# Side-chain replacements in a minibinder against a nucleotidyl transferase domain

An exposed hydrophobic patch bordered by charged residues poses a twofold problem: a binder must cover the nonpolar surface without stranding the charges around it. The site studied here lay on a polymerase nucleotidyl transferase domain-containing protein from the Bacteroidota/Chlorobiota group. All structures and binding outcomes were computed, not measured.

Target sequence: MPEAHPSSEDSPASSDREIQSIRSQLREALPRLREKYAIDRLYLHGSRVREEASPESDLDVLVDFQDTMAGREVSLLDFIALKQELEELLSMEVDLGERKALRGPAGEKIQEEAESI

Starting 68-residue binder: SIYRREFRRMYRLYFLSLDFSPRERKRMREGREFMEEAPDNEENEPVMEEIYKTVAKMVRRAIREQQQ

Backbone model:
């Protein structure tokens, strides 16, 4: 299928094409990211999933690391490197969190809205 | 580094007083180890900033969730 057509920044449809482009870029990179960072799954959540984002909004991303030794060995520096690689890939600010660290009613809402890549 | 100082203050105030998952505690301890061991220089300053921001996000979330 062809990619979404280009549209002006003032169109509501351009927001939908932006999120679809983001999902496509992440999906394409995911096999490499899985191997490099021991990722099990990535998710989008927050204002862009709720279609409430402004152009300046960060992209809200959640990660699960694998339930393996490699996944348990992911360090804080590796986590930061992943965030930075996502920002470079997508040319936007990324708010990266670990899904399994979410807690309480706010965390439950985030998990309910999260959409797997 | 301002980020080293602010990290230490945040860690002292919150590491034991808030409820964190084992993975969150691991991340916080990794951050502390970096802040205690790394020299202040041009290469480490951006890393200290990112570590501070990453751990501060976890702490702010925990404050919001456990103090409501």
């Amino acid at each position: 299928m062809p990619e979404a057509h280009p549209s002006s920044e003032d169109s509501p449809a351009s927001s939908d094409r932006e999120i679809q482009s983001i999902r496509s870029q992440l999906r394409e990179a995911l096999p490499r990211l899985r191997e490099k960072y021991a990722i099990d799954r990535l998710y989008l959540h927050g204002s862009r999933v709720r279609e409430e984002a402004s152009p300046e909004s960060d992209l809200d991303v959640l990660v699960d690391f694998q339930d393996t030794m490699a996944g348990r060995e992911v360090s804080l520096l590796d986590f930061i490197a992943l965030k930075q690689e996502l920002e470079e890939l997508l040319s936007m600010e990324v708010d990266l969190g670990e899904r399994k660290a979410l807690r309480g009613p706010a965390g439950e809402k985030i998990q309910e809205e999260a959409e797997s890549i | 580094s301002i980020y080293r100082r602010e990290f230490r203050r945040m860690y002292r105030l919150y590491f034991l007083s808030l409820d964190f998952s084992p993975r969150e505690r691991k991340r916080m301890r990794e951050g502390r180890e970096f802040m205690e061991e790394a020299p202040d220089n041009e290469e480490n300053e951006p890393v200290m900033e990112e570590i501070y921001k990453t751990v501060a996000k976890m702490v702010r979330r925990a404050i919001r969730e456990q103090q409501q």

The binder's second and third helices faced target L76, L77, F79 and I80 and the charges nearby. Each trial modified the best design so far, called the parent. Replacements always refer to the binder.

## Trial 1: F20Y and E30L

Binder F20, in a loop, grazed target R103, while E30 in helix 2 lay against target L76 and hydrogen-bonded to its backbone. The binder was changed by F20Y and E30L, and a large impairment of binding was predicted. The variant could not be placed reliably on the target. Leucine cannot make the glutamate's hydrogen bond, a possible cause, although neither replacement was tested alone.

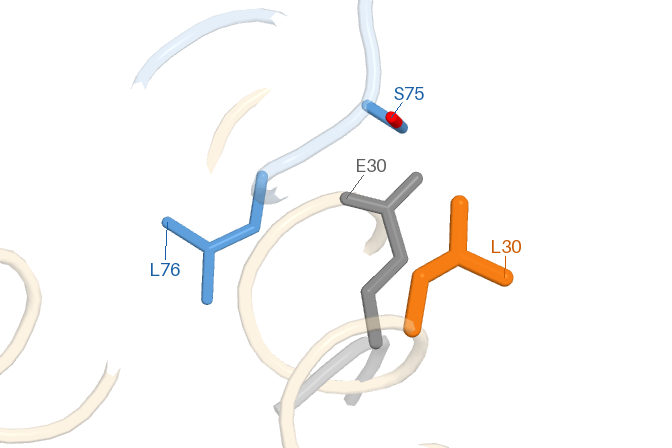
E30L near target S75 and L76, with the old side chain in gray, the new one in orange and target residues in blue. Only one of the repeated predictions is pictured each time, with dashes for its possible hydrogen bonds; the text follows the consensus of the predictions, so the two can differ.

## Trial 2: K57F

Binder K57 in helix 3 rested against target D95, formed a salt bridge with it and hydrogen-bonded to the backbone of target L96. With K57F in place, the binder was predicted to bind far worse. The ring still touched D95 but made neither polar interaction, suggesting that nonpolar contact was a poor substitute beside this carboxylate.

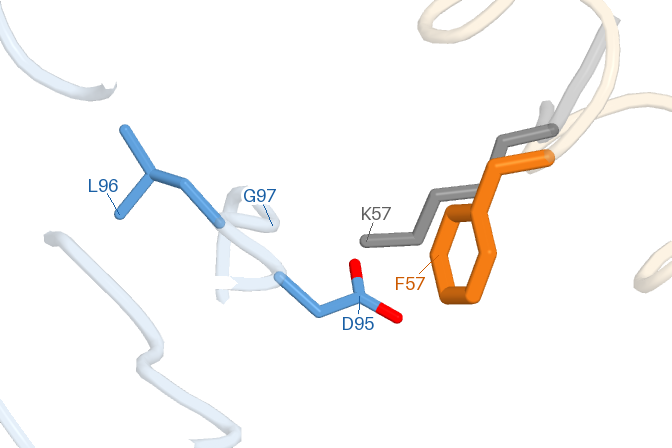
K57F with target D95, L96 and G97.

## Trial 3: I63L

Binder I63 in helix 3 made no persistent contact with the target. Introducing I63L gave a design expected to bind much like the parent, which was retained. Leucine also stayed clear of the target, consistent with a conservative exchange outside the interface.

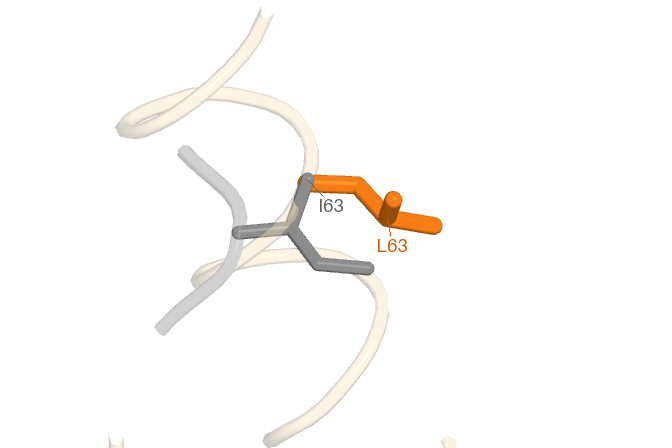
I63L, with no target residue close enough to be drawn.

## Trial 4: F20S and E30Y

The same two binder positions were revisited: F20, at the fringe of target R103, and E30, bonded to the target L76 backbone. After F20S and E30Y, the modelled interface was far less stable. No dependable binding arrangement emerged. Tyrosine may have been unable to reproduce the glutamate's bond, but the loss of F20 could also have mattered.

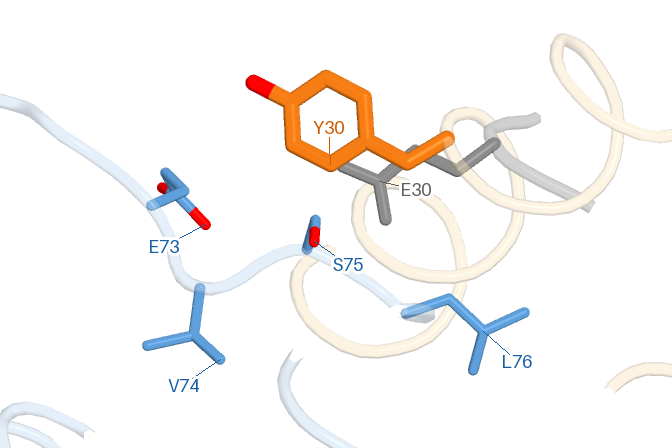
E30Y with target E73, V74, S75 and L76.

## Trial 5: E50D

Binder E50 in helix 3 lay against target I80 and formed a salt bridge with target K83. Compared with the parent, the E50D variant was predicted to bind better, and it became the new parent. Aspartate kept both interactions, nestled against K83 and added a hydrogen bond to target Q84. The shorter side chain apparently positioned its carboxylate better, despite the nearby negative charge of target E87 and lost contact between binder I51 and target L77.

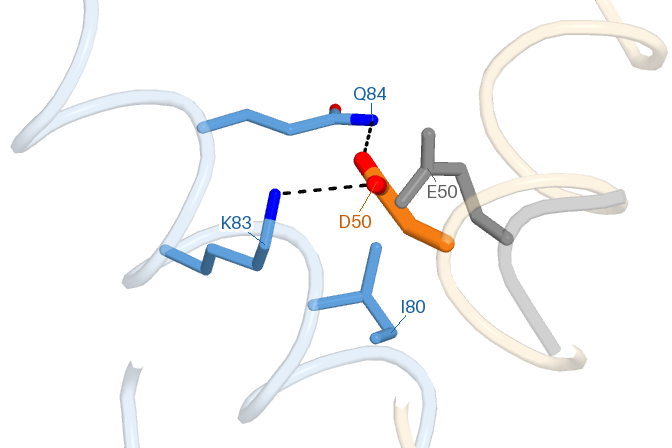
E50D with target I80, K83 and Q84.

## Trial 6: R23E and I51A

Binder R23 in helix 2 formed salt bridges with target E73 and E98, and I51 in helix 3 covered target L76 and I80. Together, R23E and I51A were expected to lower affinity sharply. The position of the bound variant was uncertain. Either an acid facing acids or reduced cover for the hydrophobic patch could have been responsible.

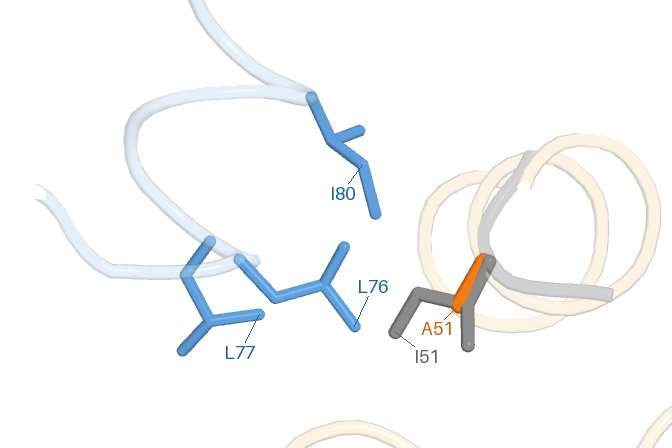
I51A with target L76, L77 and I80.

## Trial 7: R27S and I51R

Binder R27 in helix 2 touched target L76, hydrogen-bonded to the target V74 backbone and paired with target E98; I51 contacted target L76 and I80. R27S and I51R were introduced, and the predicted consequence was severely impaired binding. Again, no credible complex was obtained. Serine was probably too short to cover the surface, and arginine would have brought charge onto a nonpolar patch, but their effects were not separated.

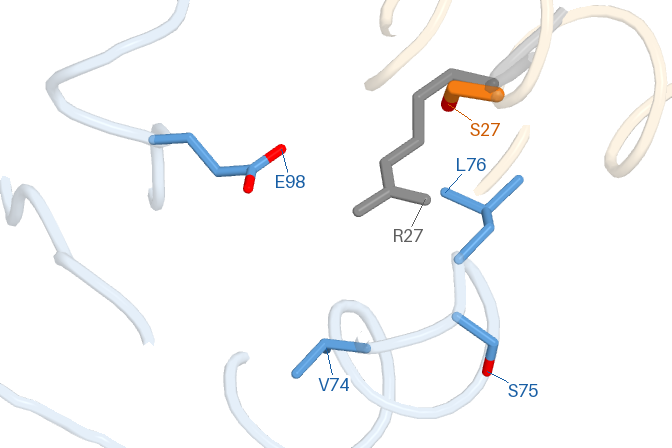
R27S with target V74, S75, L76 and E98, the variant superimposed on the earlier design's pose.

## Trial 8: V47Y and K57R

In binder helix 3, V47 brushed target L77 and Q84, while K57 lay against target D95 in a salt bridge. With V47Y and K57R, predicted binding was much poorer. Tyrosine contacted target I80 and Q84, and arginine kept the salt bridge but lost the close packing. The contacts did not explain so large a decline, though they suggested that retaining positive charge at 57 was no guarantee.

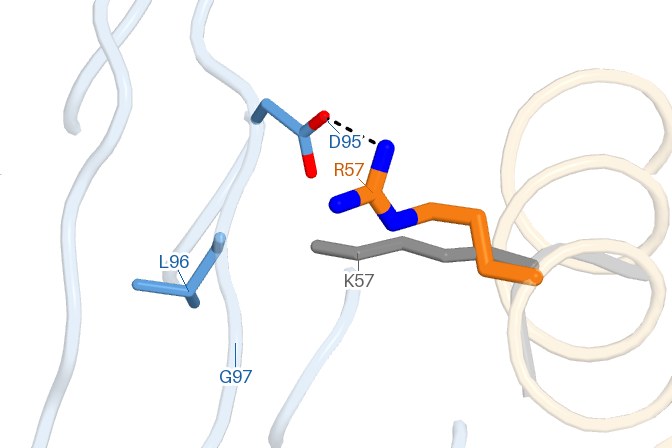
K57R with target D95, L96 and G97.

## Trial 9: E30L and E65F

Binder E30 touched target L76 and bonded to its backbone, while E65 in helix 3 formed a salt bridge with target R103. Introducing E30L and E65F yielded a far weaker predicted binder. Its placement could not be established. Both replacements removed polar interactions, and the repeated declines with different partner replacements cast suspicion on the loss of E30.

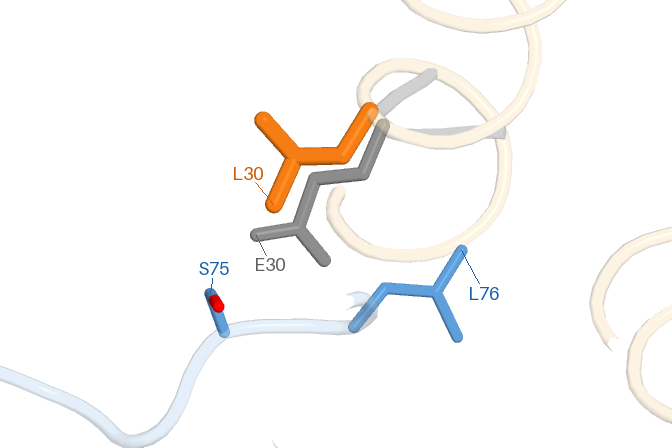
E30L with target S75 and L76, the variant superimposed on the earlier design's pose.

## Trial 10: P46R and E49R

In binder helix 3, P46 lightly touched target Q84, and E49 had no lasting target contact. After P46R and E49R, the interface was predicted to be more stable, and both were carried forward. R46 formed a salt bridge with target E88, and R49 with target E93. Binder K53 also paired with E93 and R27 reached target F79, while I51 lost contact with target I80. Complementing the acidic rim probably outweighed the proximity of R49 and K53 to the positive target K83.

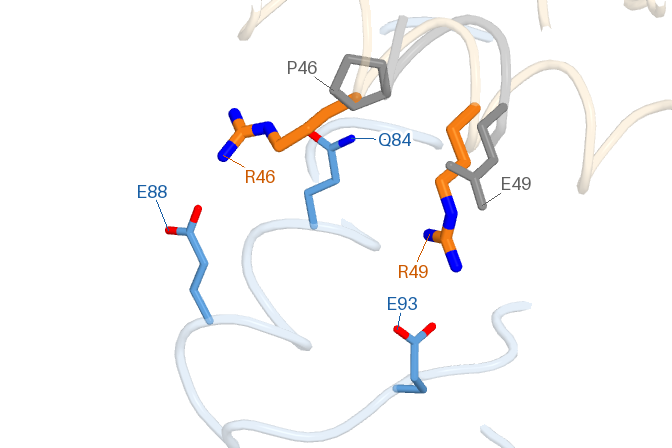
P46R and E49R with target Q84, E88 and E93.

## Trial 11: R27F and R61A

Binder R27 now lay against target F79 and paired with target E98, whereas R61 in helix 3 had no consistent target partner. The variant with R27F and R61A was judged better in predicted binding and became the parent. F27 gave up the salt bridge and settled against target S75, L76 and F79, while A61 skimmed target R103. Binder R23 gained packing with E98, K26 bonded to the target V74 backbone, and I51 regained target I80. Aromatic cover of the patch was a plausible reason, although removing a positive charge near R103 may also have helped.

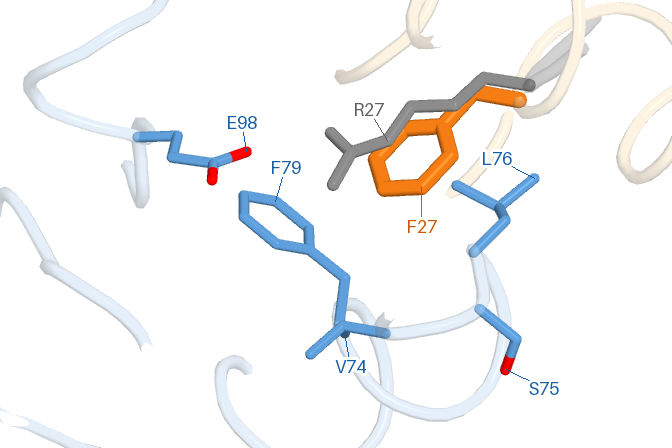
R27F with target V74, S75, L76, F79 and E98.

## Trial 12: E24S and A62W

Binder E24 in helix 2 formed a salt bridge with target R103, which A62 in helix 3 only grazed. E24S and A62W were expected to leave affinity about the same, and were not adopted. Serine lost contact, while tryptophan lay against R103. Elsewhere, binder R23 traded its salt bridge with target E73 for backbone hydrogen bonds to target G71 and R72. Gains and losses may have cancelled.

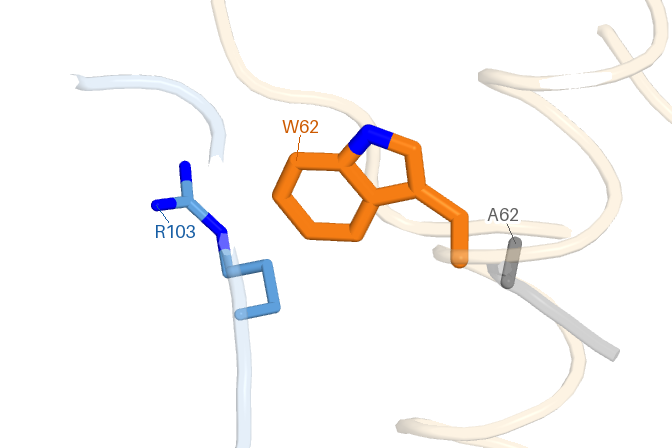
A62W with target R103.

## Trial 13: S21K and K26N

Binder loop residue S21 brushed target R103, and K26 in helix 2 hydrogen-bonded to the target V74 backbone. The binder was changed by S21K and K26N, with essentially no net effect on predicted binding, so the parent stood. K21 only skirted target K100 through R103, and N26 lost contact. Binder R23 took over the bond to V74, possibly compensating.

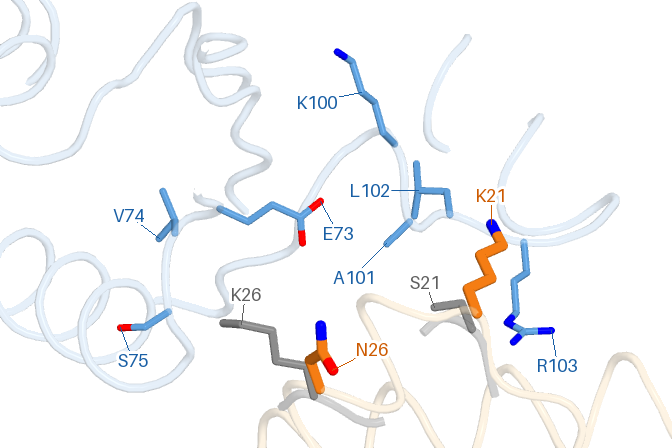
S21K and K26N with target E73, V74, S75, K100, A101, L102 and R103.

## Trial 14: K26R and K53E

Binder K26 bonded to the target V74 backbone; K53 in helix 3 paired with target E93 but sat near target K83. With K26R and K53E in place, the binder was expected to bind about equally well, and the parent was kept. R26 formed a salt bridge with target E73, while E53 disengaged. Removing an attraction and a repulsion together at 53 may have cost little.

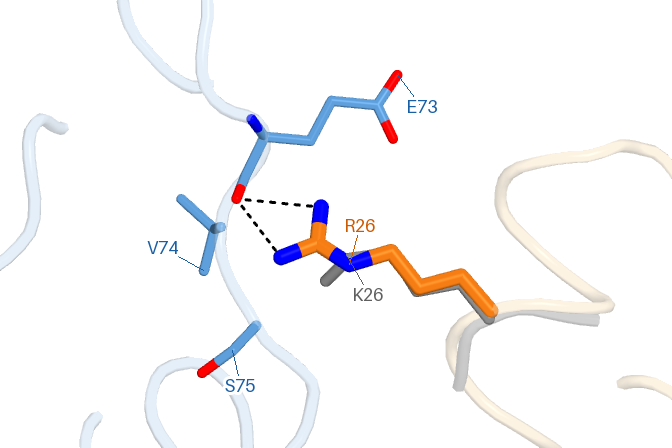
K26R with target E73, V74 and S75.

## Trial 15: R46S

In this parent, binder R46 lay against target Q84 and formed a salt bridge with target E87. Introducing R46S left predicted binding roughly unchanged, and R46 was retained. Serine hydrogen-bonded to Q84 instead. The salt bridge thus appeared dispensable, hinting that the gain in trial 10 owed more to R49 or to the removal of proline.

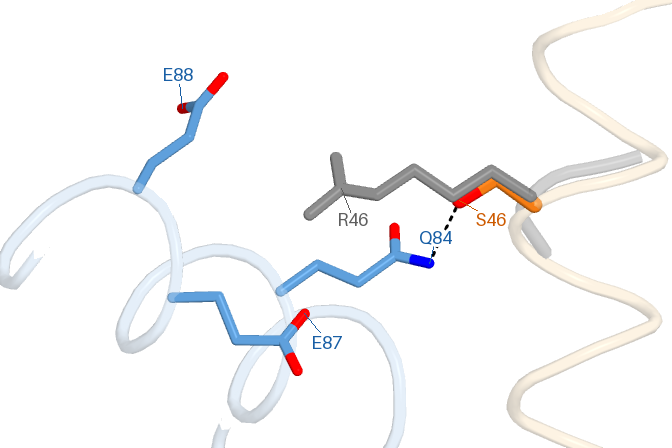
R46S with target Q84, E87 and E88.

## Trial 16: E30H and A62D

Binder E30 touched target S75 and L76 and bonded to the L76 backbone, while A62 grazed target R103. After E30H and A62D, the computed interface was far less stable. H30 still touched L76 but lacked the hydrogen bond, and D62 found no partner. Binder K26 switched from the target V74 backbone to target E73. Loss of the E30 bond again fitted the outcome, although A62D could have contributed.

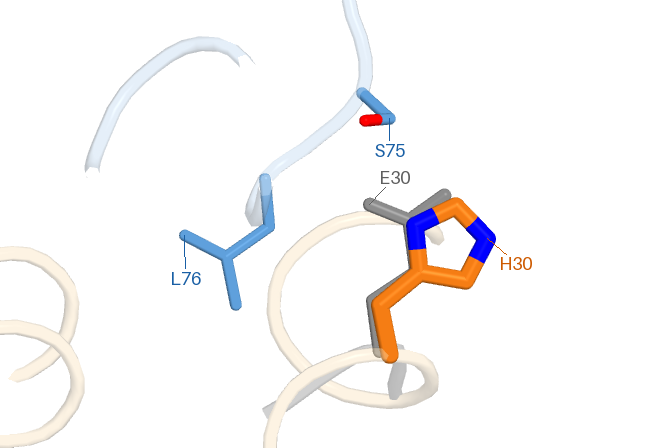
E30H with target S75 and L76.

## Resulting design and site preferences

The best design, from trial 11, carried R27F, P46R, E49R, E50D and R61A. Its interface was confidently modelled, and its predicted binding was far better than that of the starting design.

Final sequence: SIYRREFRRMYRLYFLSLDFSPRERKFMREGREFMEEAPDNEENERVMRDIYKTVAKMVRAAIREQQQ

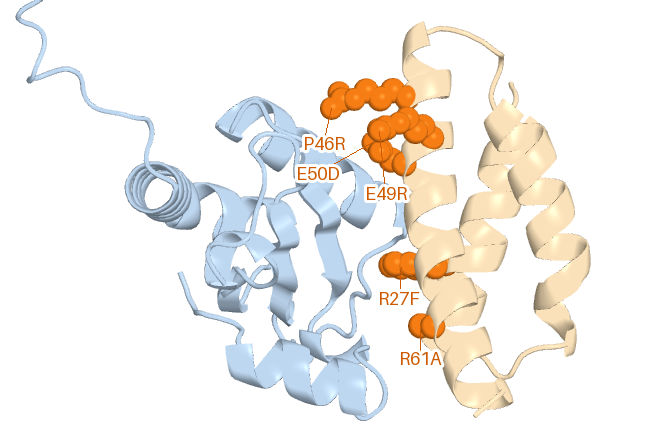
The final complex, with the target in pale blue, the binder in pale orange and side chains differing from the start as orange spheres.

The predictions favored covering target L76, L77, F79 and I80 with binder F27, F34, I51 and T54, with an aromatic ring at 27 and a bulky aliphatic side chain at 51. Beside this patch, they favored glutamate at 30 to accept a hydrogen bond from the target backbone, although E30 was never replaced alone.

Around the rim, the preferred arrangement placed binder D50 against target K83 and Q84, K57 against target D95, R49 near target E93, and R23 by target E73 and E98. Binder positions 21, 24, 26, 46, 53 and 63 tolerated the replacements tried. The predictions argued against an aromatic ring in place of K57 and, on evidence from paired replacements only, against removing E30, shrinking or charging I51, or reversing the charge at 23.